Scientist: The target is Ribonuclease H: MSASDNSISLPTTYTDYSIYTDGACSGNPGPGGWGAVILYWHGNSVNHRLYEFGGQPVTTNNRMELAAAINGISVLKASDGFDPALPIKLYSDSQYLILGMSGRLTKWKADGWRTSAKQPVKNREIWEKLCEVAQGLNIDWQWVKAHSGNPLNERADALANEGMTPFRLSAAA
The starting minibinder is: MEEEEEGDDYFYYWVIFPDDGYYVNVRVDPFTISARISGKSRDPEDEDKLIREAIKIMRKVLKKYRKRR

Structure prediction before any mutation:
């Protein structure tokens, strides 16, 4: 038995990370919110959880889906003891996000951020921010079906709606 | 235990729950709000309760921010 192992023998608290994200928007454009659930794993146990959510008064659903990913990754990176070499699984029900990260960004960058019709790619600044925060990380981008009963996806959805609520017009107010 | 900090364009609010090992942080600026709940993993029912409390805190903080504007 090593004495150093007994005192502060486990310098790595975590073995991998999970991020569940969702965006929401009432109208397009309109009030919107985003939510993220971050899990800090040690083997098969979750040692730490972080919930983050927010909103803004005029946005789109796609912008909120990207914002959820950006904020989820950013807060994970800022965590004490974060290890960028550890695997991260990021779950989203947004095909916009997943297809972007799986291939469309490469084409957009090669084409100077223009569509085939020579129009500027929408949300370029937000896409560039997402690329920046994700750079150098071991992220596995996983699509999940919306409303499929996954409790963590449902949690992220609920958080997104809570972030949107302060900016939504209330018929009762 | 509550603390707050106000900058030119933002307002931060902290609530620490030392017995539960959780904290809530809320940030408000002119264009956005955000809230964060962080702590050791617990019984799911206890976590749901803490998330509901964090939402109440976020709403309380928004009222304070709007009064100061």
């Amino acid at each position: 038995m090593s004495a150093s192992d007994n005192s502060i023998s486990l310098p790595t608290t975590y073995t991998d990370y999970s991020i569940y994200t969702d965006g929401a928007c009432s109208g397009n454009p309109g009030p919107g919110g985003w939510g993220a659930v971050i899990l800090y794993w040690h083997g098969n146990s979750v040692n730490h959880r972080l919930y983050e959510f927010g909103g803004q008064p005029v946005t789109t659903n796609n912008r909120m889906e990207l914002a959820a990913a950006i904020n989820g990754i950013s807060v994970l990176k800022a965590s004490d003891g974060f290890d960028p070499a550890l695997p991260i699984k990021l779950y989203s029900d947004s095909q916009y996000l997943i297809l972007g990260m799986s291939g469309r960004l490469t084409k957009w960058k090669a084409d100077g951020w223009r569509t085939s019709a020579k129009q500027p790619v929408k949300n370029r600044e937000i896409w560039e921010k997402l690329c920046e925060v994700a750079q150098g990380l071991n992220i596995d981008w996983q699509w999940v079906k919306a409303h499929s009963g996954n409790p963590l996806n449902e949690r992220a959805d609920a958080l997104a709606n809570e972030g949107m609520t302060p900016f939504r017009l209330s018929a009762a107010a | 235990m509550e603390e707050e900090e106000e900058g030119d364009d933002y307002f931060y609010y902290w609530v620490i729950f030392p017995d539960d090992g959780y904290y809530v942080n809320v940030r408000v600026d002119p264009f956005t709000i955000s809230a964060r709940i962080s702590g050791k993993s617990r019984d799911p029912e206890d976590e749901d309760k803490l998330i509901r409390e964090a939402i109440k805190i976020m709403r309380k903080v928004l009222k304070k921010y709007r009064k100061r504007r």

Colleague: Every structure and outcome here is computed by a prediction model; no binding is measured.

Scientist: The first round mutates binder F to L at position 31, D to V at 48, M to I at 58 and R to E at 66. D48 salt-bridges target R155, M58 rests against target F53 and P166, and the others make glancing contact. Bad news for binding?

Colleague: Yes, predicted binding suffers. The salt bridge and position 58's contact with P166 disappear; either loss could matter. The start remains our template.

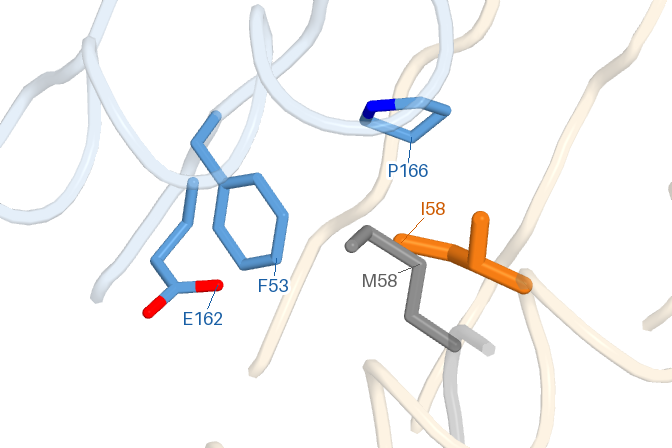
M (gray) to I (orange) at position 58, with target F53, E162 and P166 (blue). Dashes in these pictures mark polar contacts in a single prediction; the text counts only contacts that most of the models share.

Scientist: Should I prioritize I to V at position 37 with E to L at 53? I37 meets target Y51 through backbone bonding and packing; binder E53 has no steady partner.

Colleague: No particular reason; predicted binding is about the same, so the template stays. Valine, also branched and suited to strands, keeps both interactions.

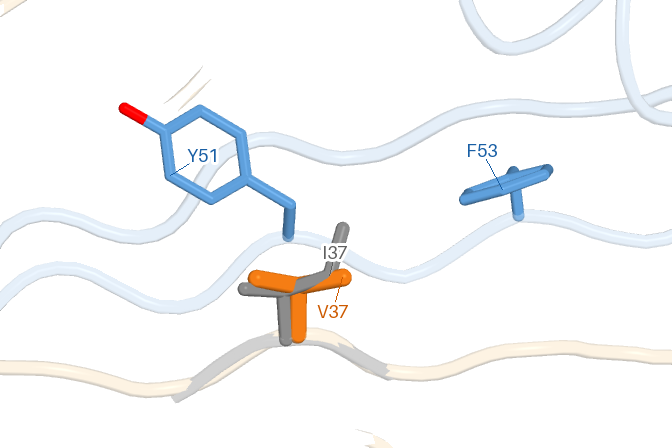
I to V at position 37, with target Y51 and F53.

Scientist: Summarise the consequence of S to G at position 34 and K to R at 40. S34 grazes target W34, F53 and G54; K40 brushes target N47 and H48.

Colleague: Reduced predicted binding. Both contacts stay marginal, explaining little. Glycine's flexibility may loosen the binder's strand.

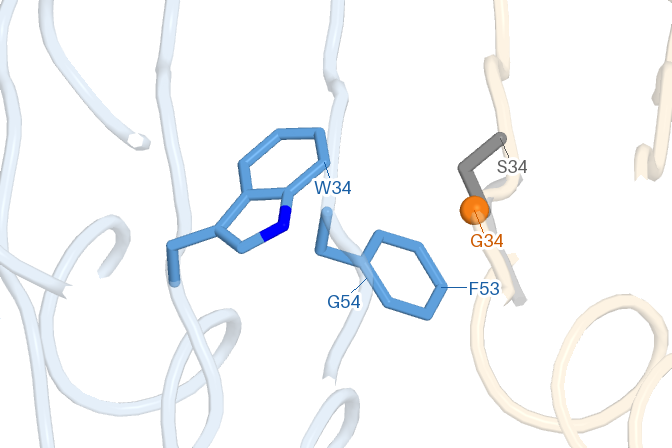
S to G at position 34, with target W34, F53 and G54.

Scientist: Take F to Y at position 31, S to F at 34, E to Q at 47 and D to E at 48. Helix residues E47 and D48 salt-bridge target R49 and R155 respectively; the others touch lightly. Is that bad news?

Colleague: Yes, modelled binding suffers. F34 gains packing against target W34 and E52, and E48 keeps its bridge. But neutral Q47 cannot salt-bridge, and binder S41 loses its backbone bond to target N47, perhaps outweighing the gain.

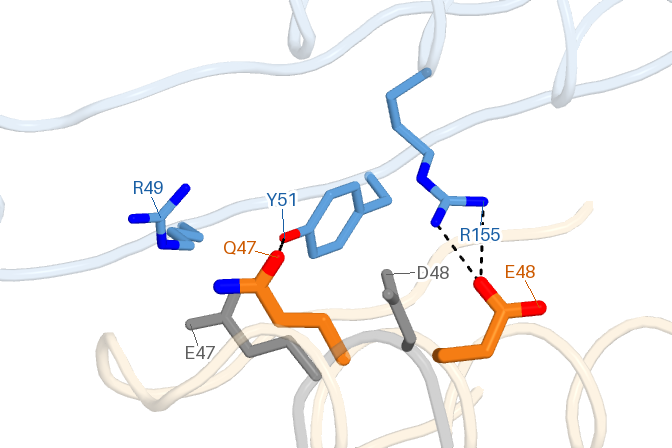
E to Q at position 47 and D to E at 48, with target R49, Y51 and R155.

Scientist: Would you prioritize R to H at position 36 with R to A at 59? These arginines salt-bridge target E52 and E162 respectively.

Colleague: No, predicted binding falls. H36 still packs and hydrogen-bonds to E52, but both bridges vanish, suggesting these target acids favor positive partners.

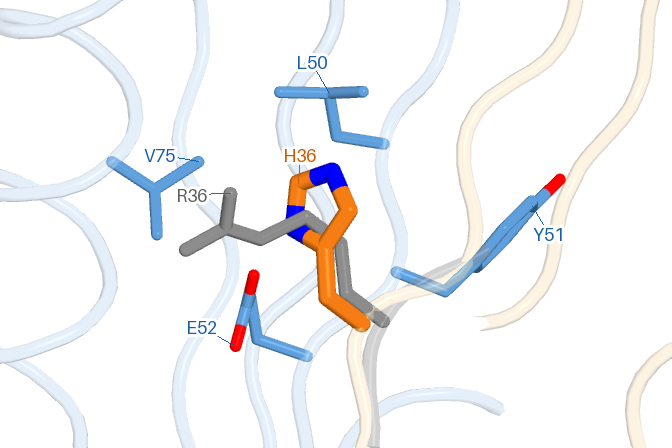
R to H at position 36, with target L50, Y51, E52 and V75.

Scientist: Sum up A to K at position 35, S to L at 41, D to Y at 48 and I to E at 51. The originals contact, respectively, target F53; V46, N47 and R49; R155; and Y51, R155 and L159.

Colleague: Greatly reduced predicted binding, with no reliable placement of the binder. Burying charges at 35 and 51 is a plausible cause, though neither is isolated.

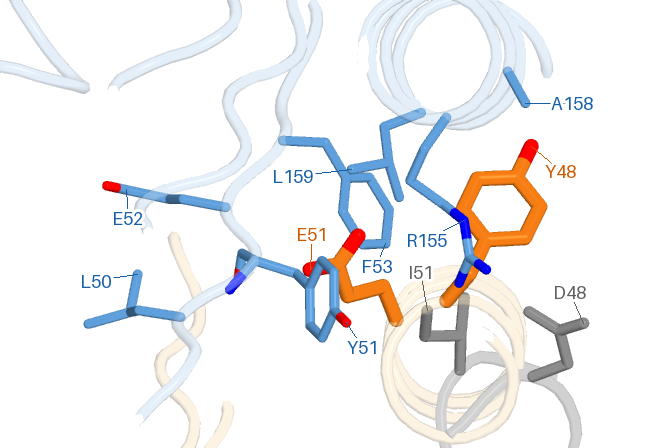
I to E at position 51 and D to Y at 48, overlaid on the earlier pose, with target Y51, F53, R155 and L159.

Scientist: Are S to T at position 34 and E to D at 47 bad news? S34 skims target W34; E47 bonds to target R49 and Y51.

Colleague: No, good news: predicted binding rises, making this the template. T34 packs against target W34 and E52, while D47 keeps both bonds and leans on Y51. Threonine's strand preference and a snugger acid may both help.

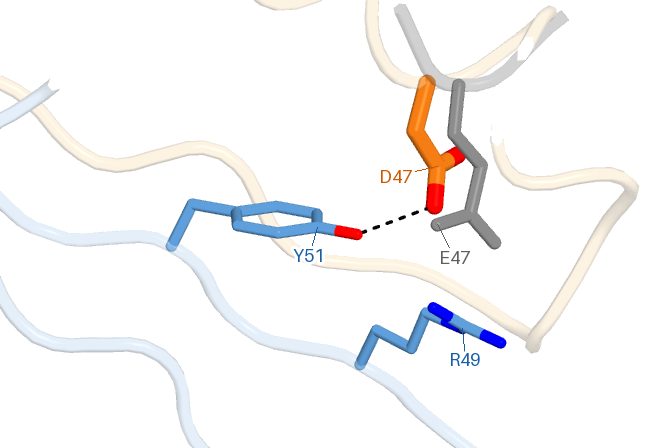
E to D at position 47, with target R49 and Y51.

Scientist: Should I prioritize I to L at position 33, I to V at 37, P to S at 44 and D to P at 48? The isoleucines backbone-bond to target G55 and Y51, P44 grazes target R49 and R155, and D48 bridges R155.

Colleague: No, expected binding falls sharply. Both backbone bonds and the bridge go. Since V37 is tolerated earlier, I suspect proline disturbing the helix or leucine unsettling the strand.

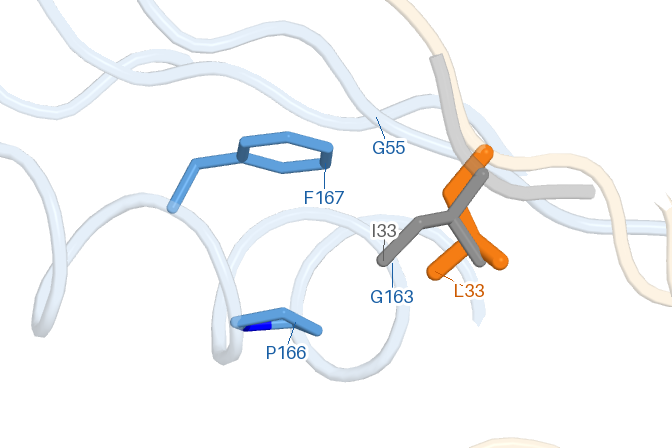
I to L at position 33, with target G55, G163, P166 and F167.

Scientist: Summarise R to A at position 36 with D to S at 48. R36 lies across target L50, E52 and V75; D48 pairs with target R155.

Colleague: Reduced binding is predicted. Alanine scarcely reaches the target, and serine offers R155 only a hydrogen bond. Losing packing and both charge pairs probably hurts.

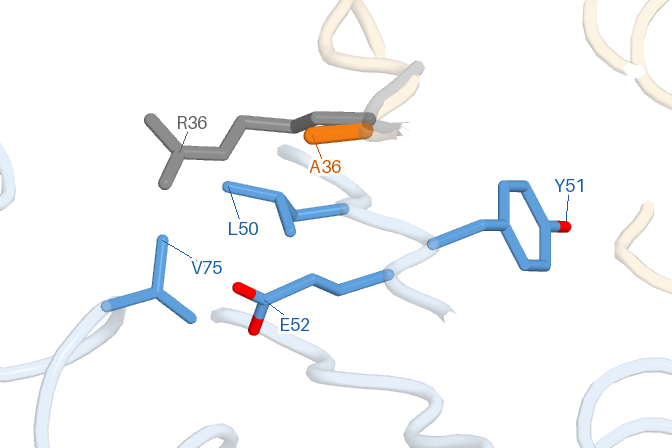
R to A at position 36, with target L50, Y51, E52 and V75.

Scientist: Frankly, is I to R at position 37 with I to V at 51 bad news? Both isoleucines press against target Y51, and I51 also meets target R155.

Colleague: Yes, predicted binding suffers badly. The binder shifts: R37 bonds to target H48, and binder I33 pairs with target F53 instead of G55. Arginine likely fits poorly in this hydrophobic site.

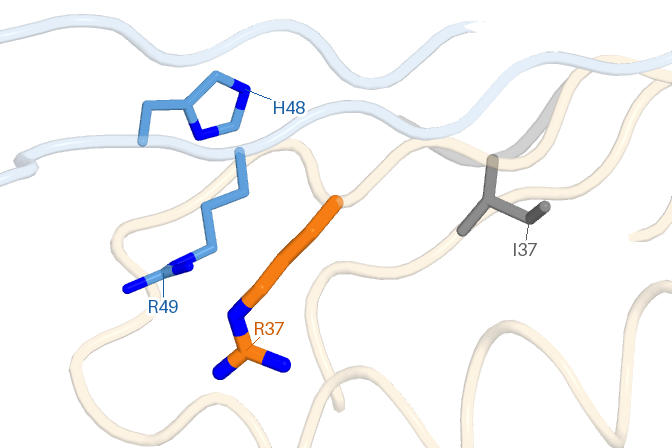
I to R at position 37, the old binder overlaid on the new pose, with target H48 and R49.

Scientist: Do I prioritize I to V at position 37, S to N at 41, and I to M at both 51 and 55? Loop residue S41 hydrogen-bonds to target V46, N47 and R49; I37 and I51 touch target Y51, and I55 target F53 and E162.

Colleague: No, computed binding drops steeply. Packing largely persists, but N41 loses the bonds to N47 and R49. Flexible methionines may also fit less firmly.

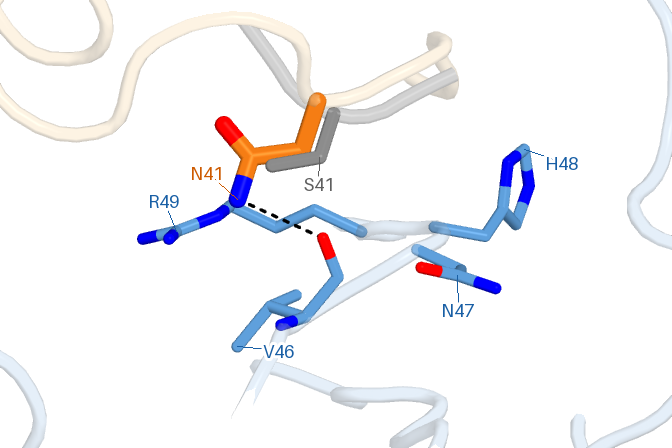
S to N at position 41, with target V46, N47, H48 and R49.

Scientist: What is the consequence of A to V at position 35 alone? A35 backbone-bonds to target F53 and sits against it.

Colleague: Enhanced predicted binding, and a new template. V35 keeps those contacts, while binder I55 loses touch with F53. Valine probably fills the space better and steadies the strand.

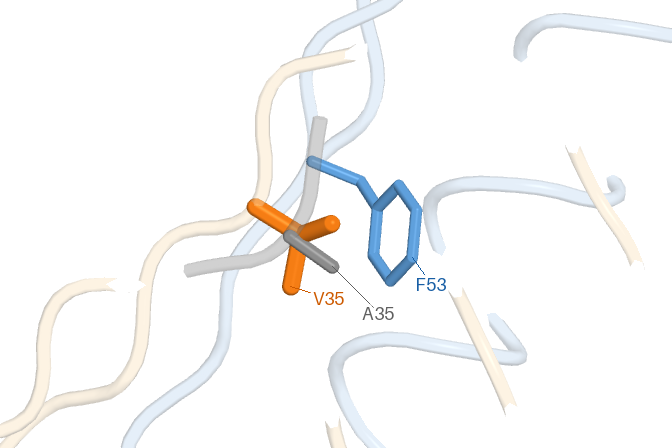
A to V at position 35, with target F53.

Scientist: Is I to H at position 51 with R to N at 66 bad news? I51 nestles among target Y51, R155 and L159; R66 brushes target P166 and S170.

Colleague: Yes, modelled binding suffers. H51 hydrogen-bonds to R155 but loses L159, and N66 has no lasting contact. A polar ring may be a poor substitute for hydrophobic packing.

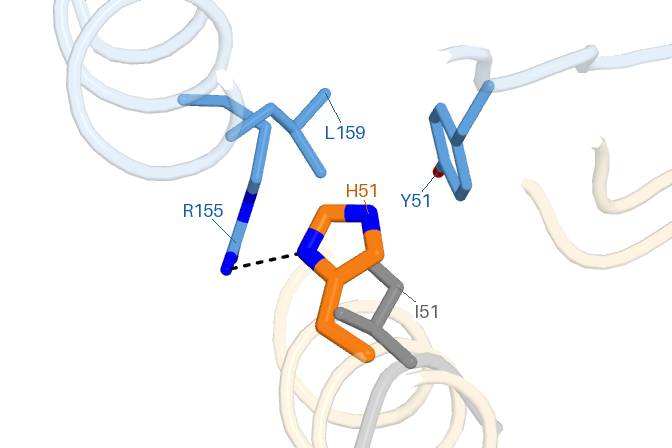
I to H at position 51, with target Y51, R155 and L159.

Scientist: Should I prioritize G to S at position 39, K to R at 40, P to L at 44 and M to R at 58? G39 bonds to target H48 and R49, K40 and P44 touch lightly, and M58 contacts target F53 and P166.

Colleague: Yes, predicted binding rises; this becomes the template. L44 packs against target R49, Y51, P151, L152 and R155. R58 trades F53 for a salt bridge and hydrogen bond with target E162. S39 keeps only the R49 bond, and R40 rests on H48. Positions 44 and 58 look influential, but neither is isolated.

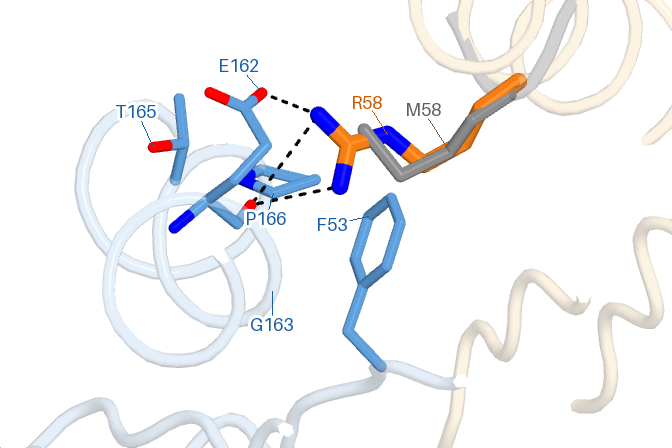
M to R at position 58, with target F53, E162 and P166.

Scientist: Summarise I to W at position 37, S to N at 39, L to P at 44 and D to E at 47. I37 pairs with target Y51, S39 and D47 bond to target R49, and L44 covers the patch around target L152.

Colleague: Greatly reduced predicted binding. W37 adds contacts with target F53 and L159, and N39 with Y51, but P44 abandons its patch and E47 bridges target R155 instead of R49. Those losses, or crowding by tryptophan, could explain it.

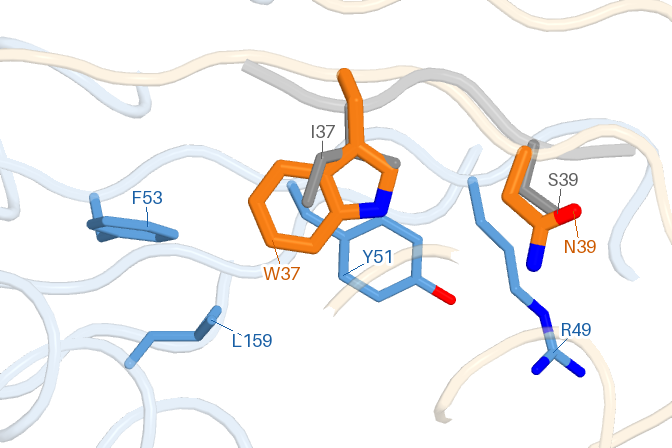
I to W at position 37 and S to N at 39, with target R49, Y51, F53 and L159.

Scientist: Which design is best overall?

Colleague: The round fourteen template, predicted to bind far better than the start, carries T34, V35, S39, R40, L44, D47 and R58: MEEEEEGDDYFYYWVIFPDDGYYVNVRVDPFTITVRISSRSRDLEDDDKLIREAIKIRRKVLKKYRKRR

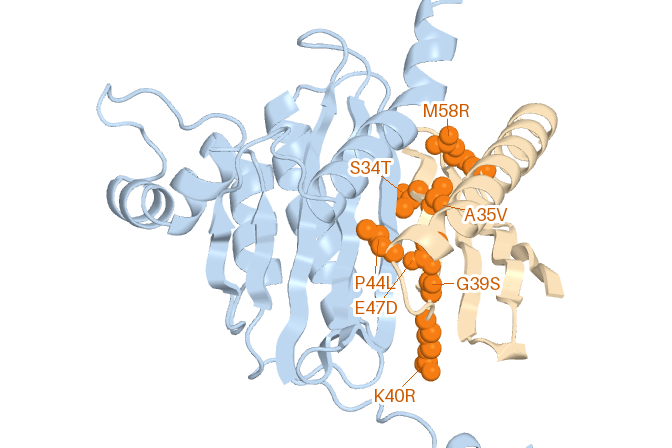
The final complex, target pale blue and binder pale orange, with side chains changed from the start as orange spheres.

Scientist: What does this target want?

Colleague: The predictions favor a binder strand, positions 33 to 39, paired with the backbone of target R49 to G55. It suits branched side chains at 33, 34, 35 and 37, arginine at 36 facing target E52, and a small hydrogen-bonding serine following at 41.

On the binder helix, they favor hydrophobic residues at 44, 51 and 55, aspartates at 47 and 48 for target R49 and R155, and arginine at 58 for target E162. Although most mutations come in groups, the predictions argue against charges at 35, 37 or 51, tryptophan at 37, glycine at 34, proline at 48, and removing salt bridges.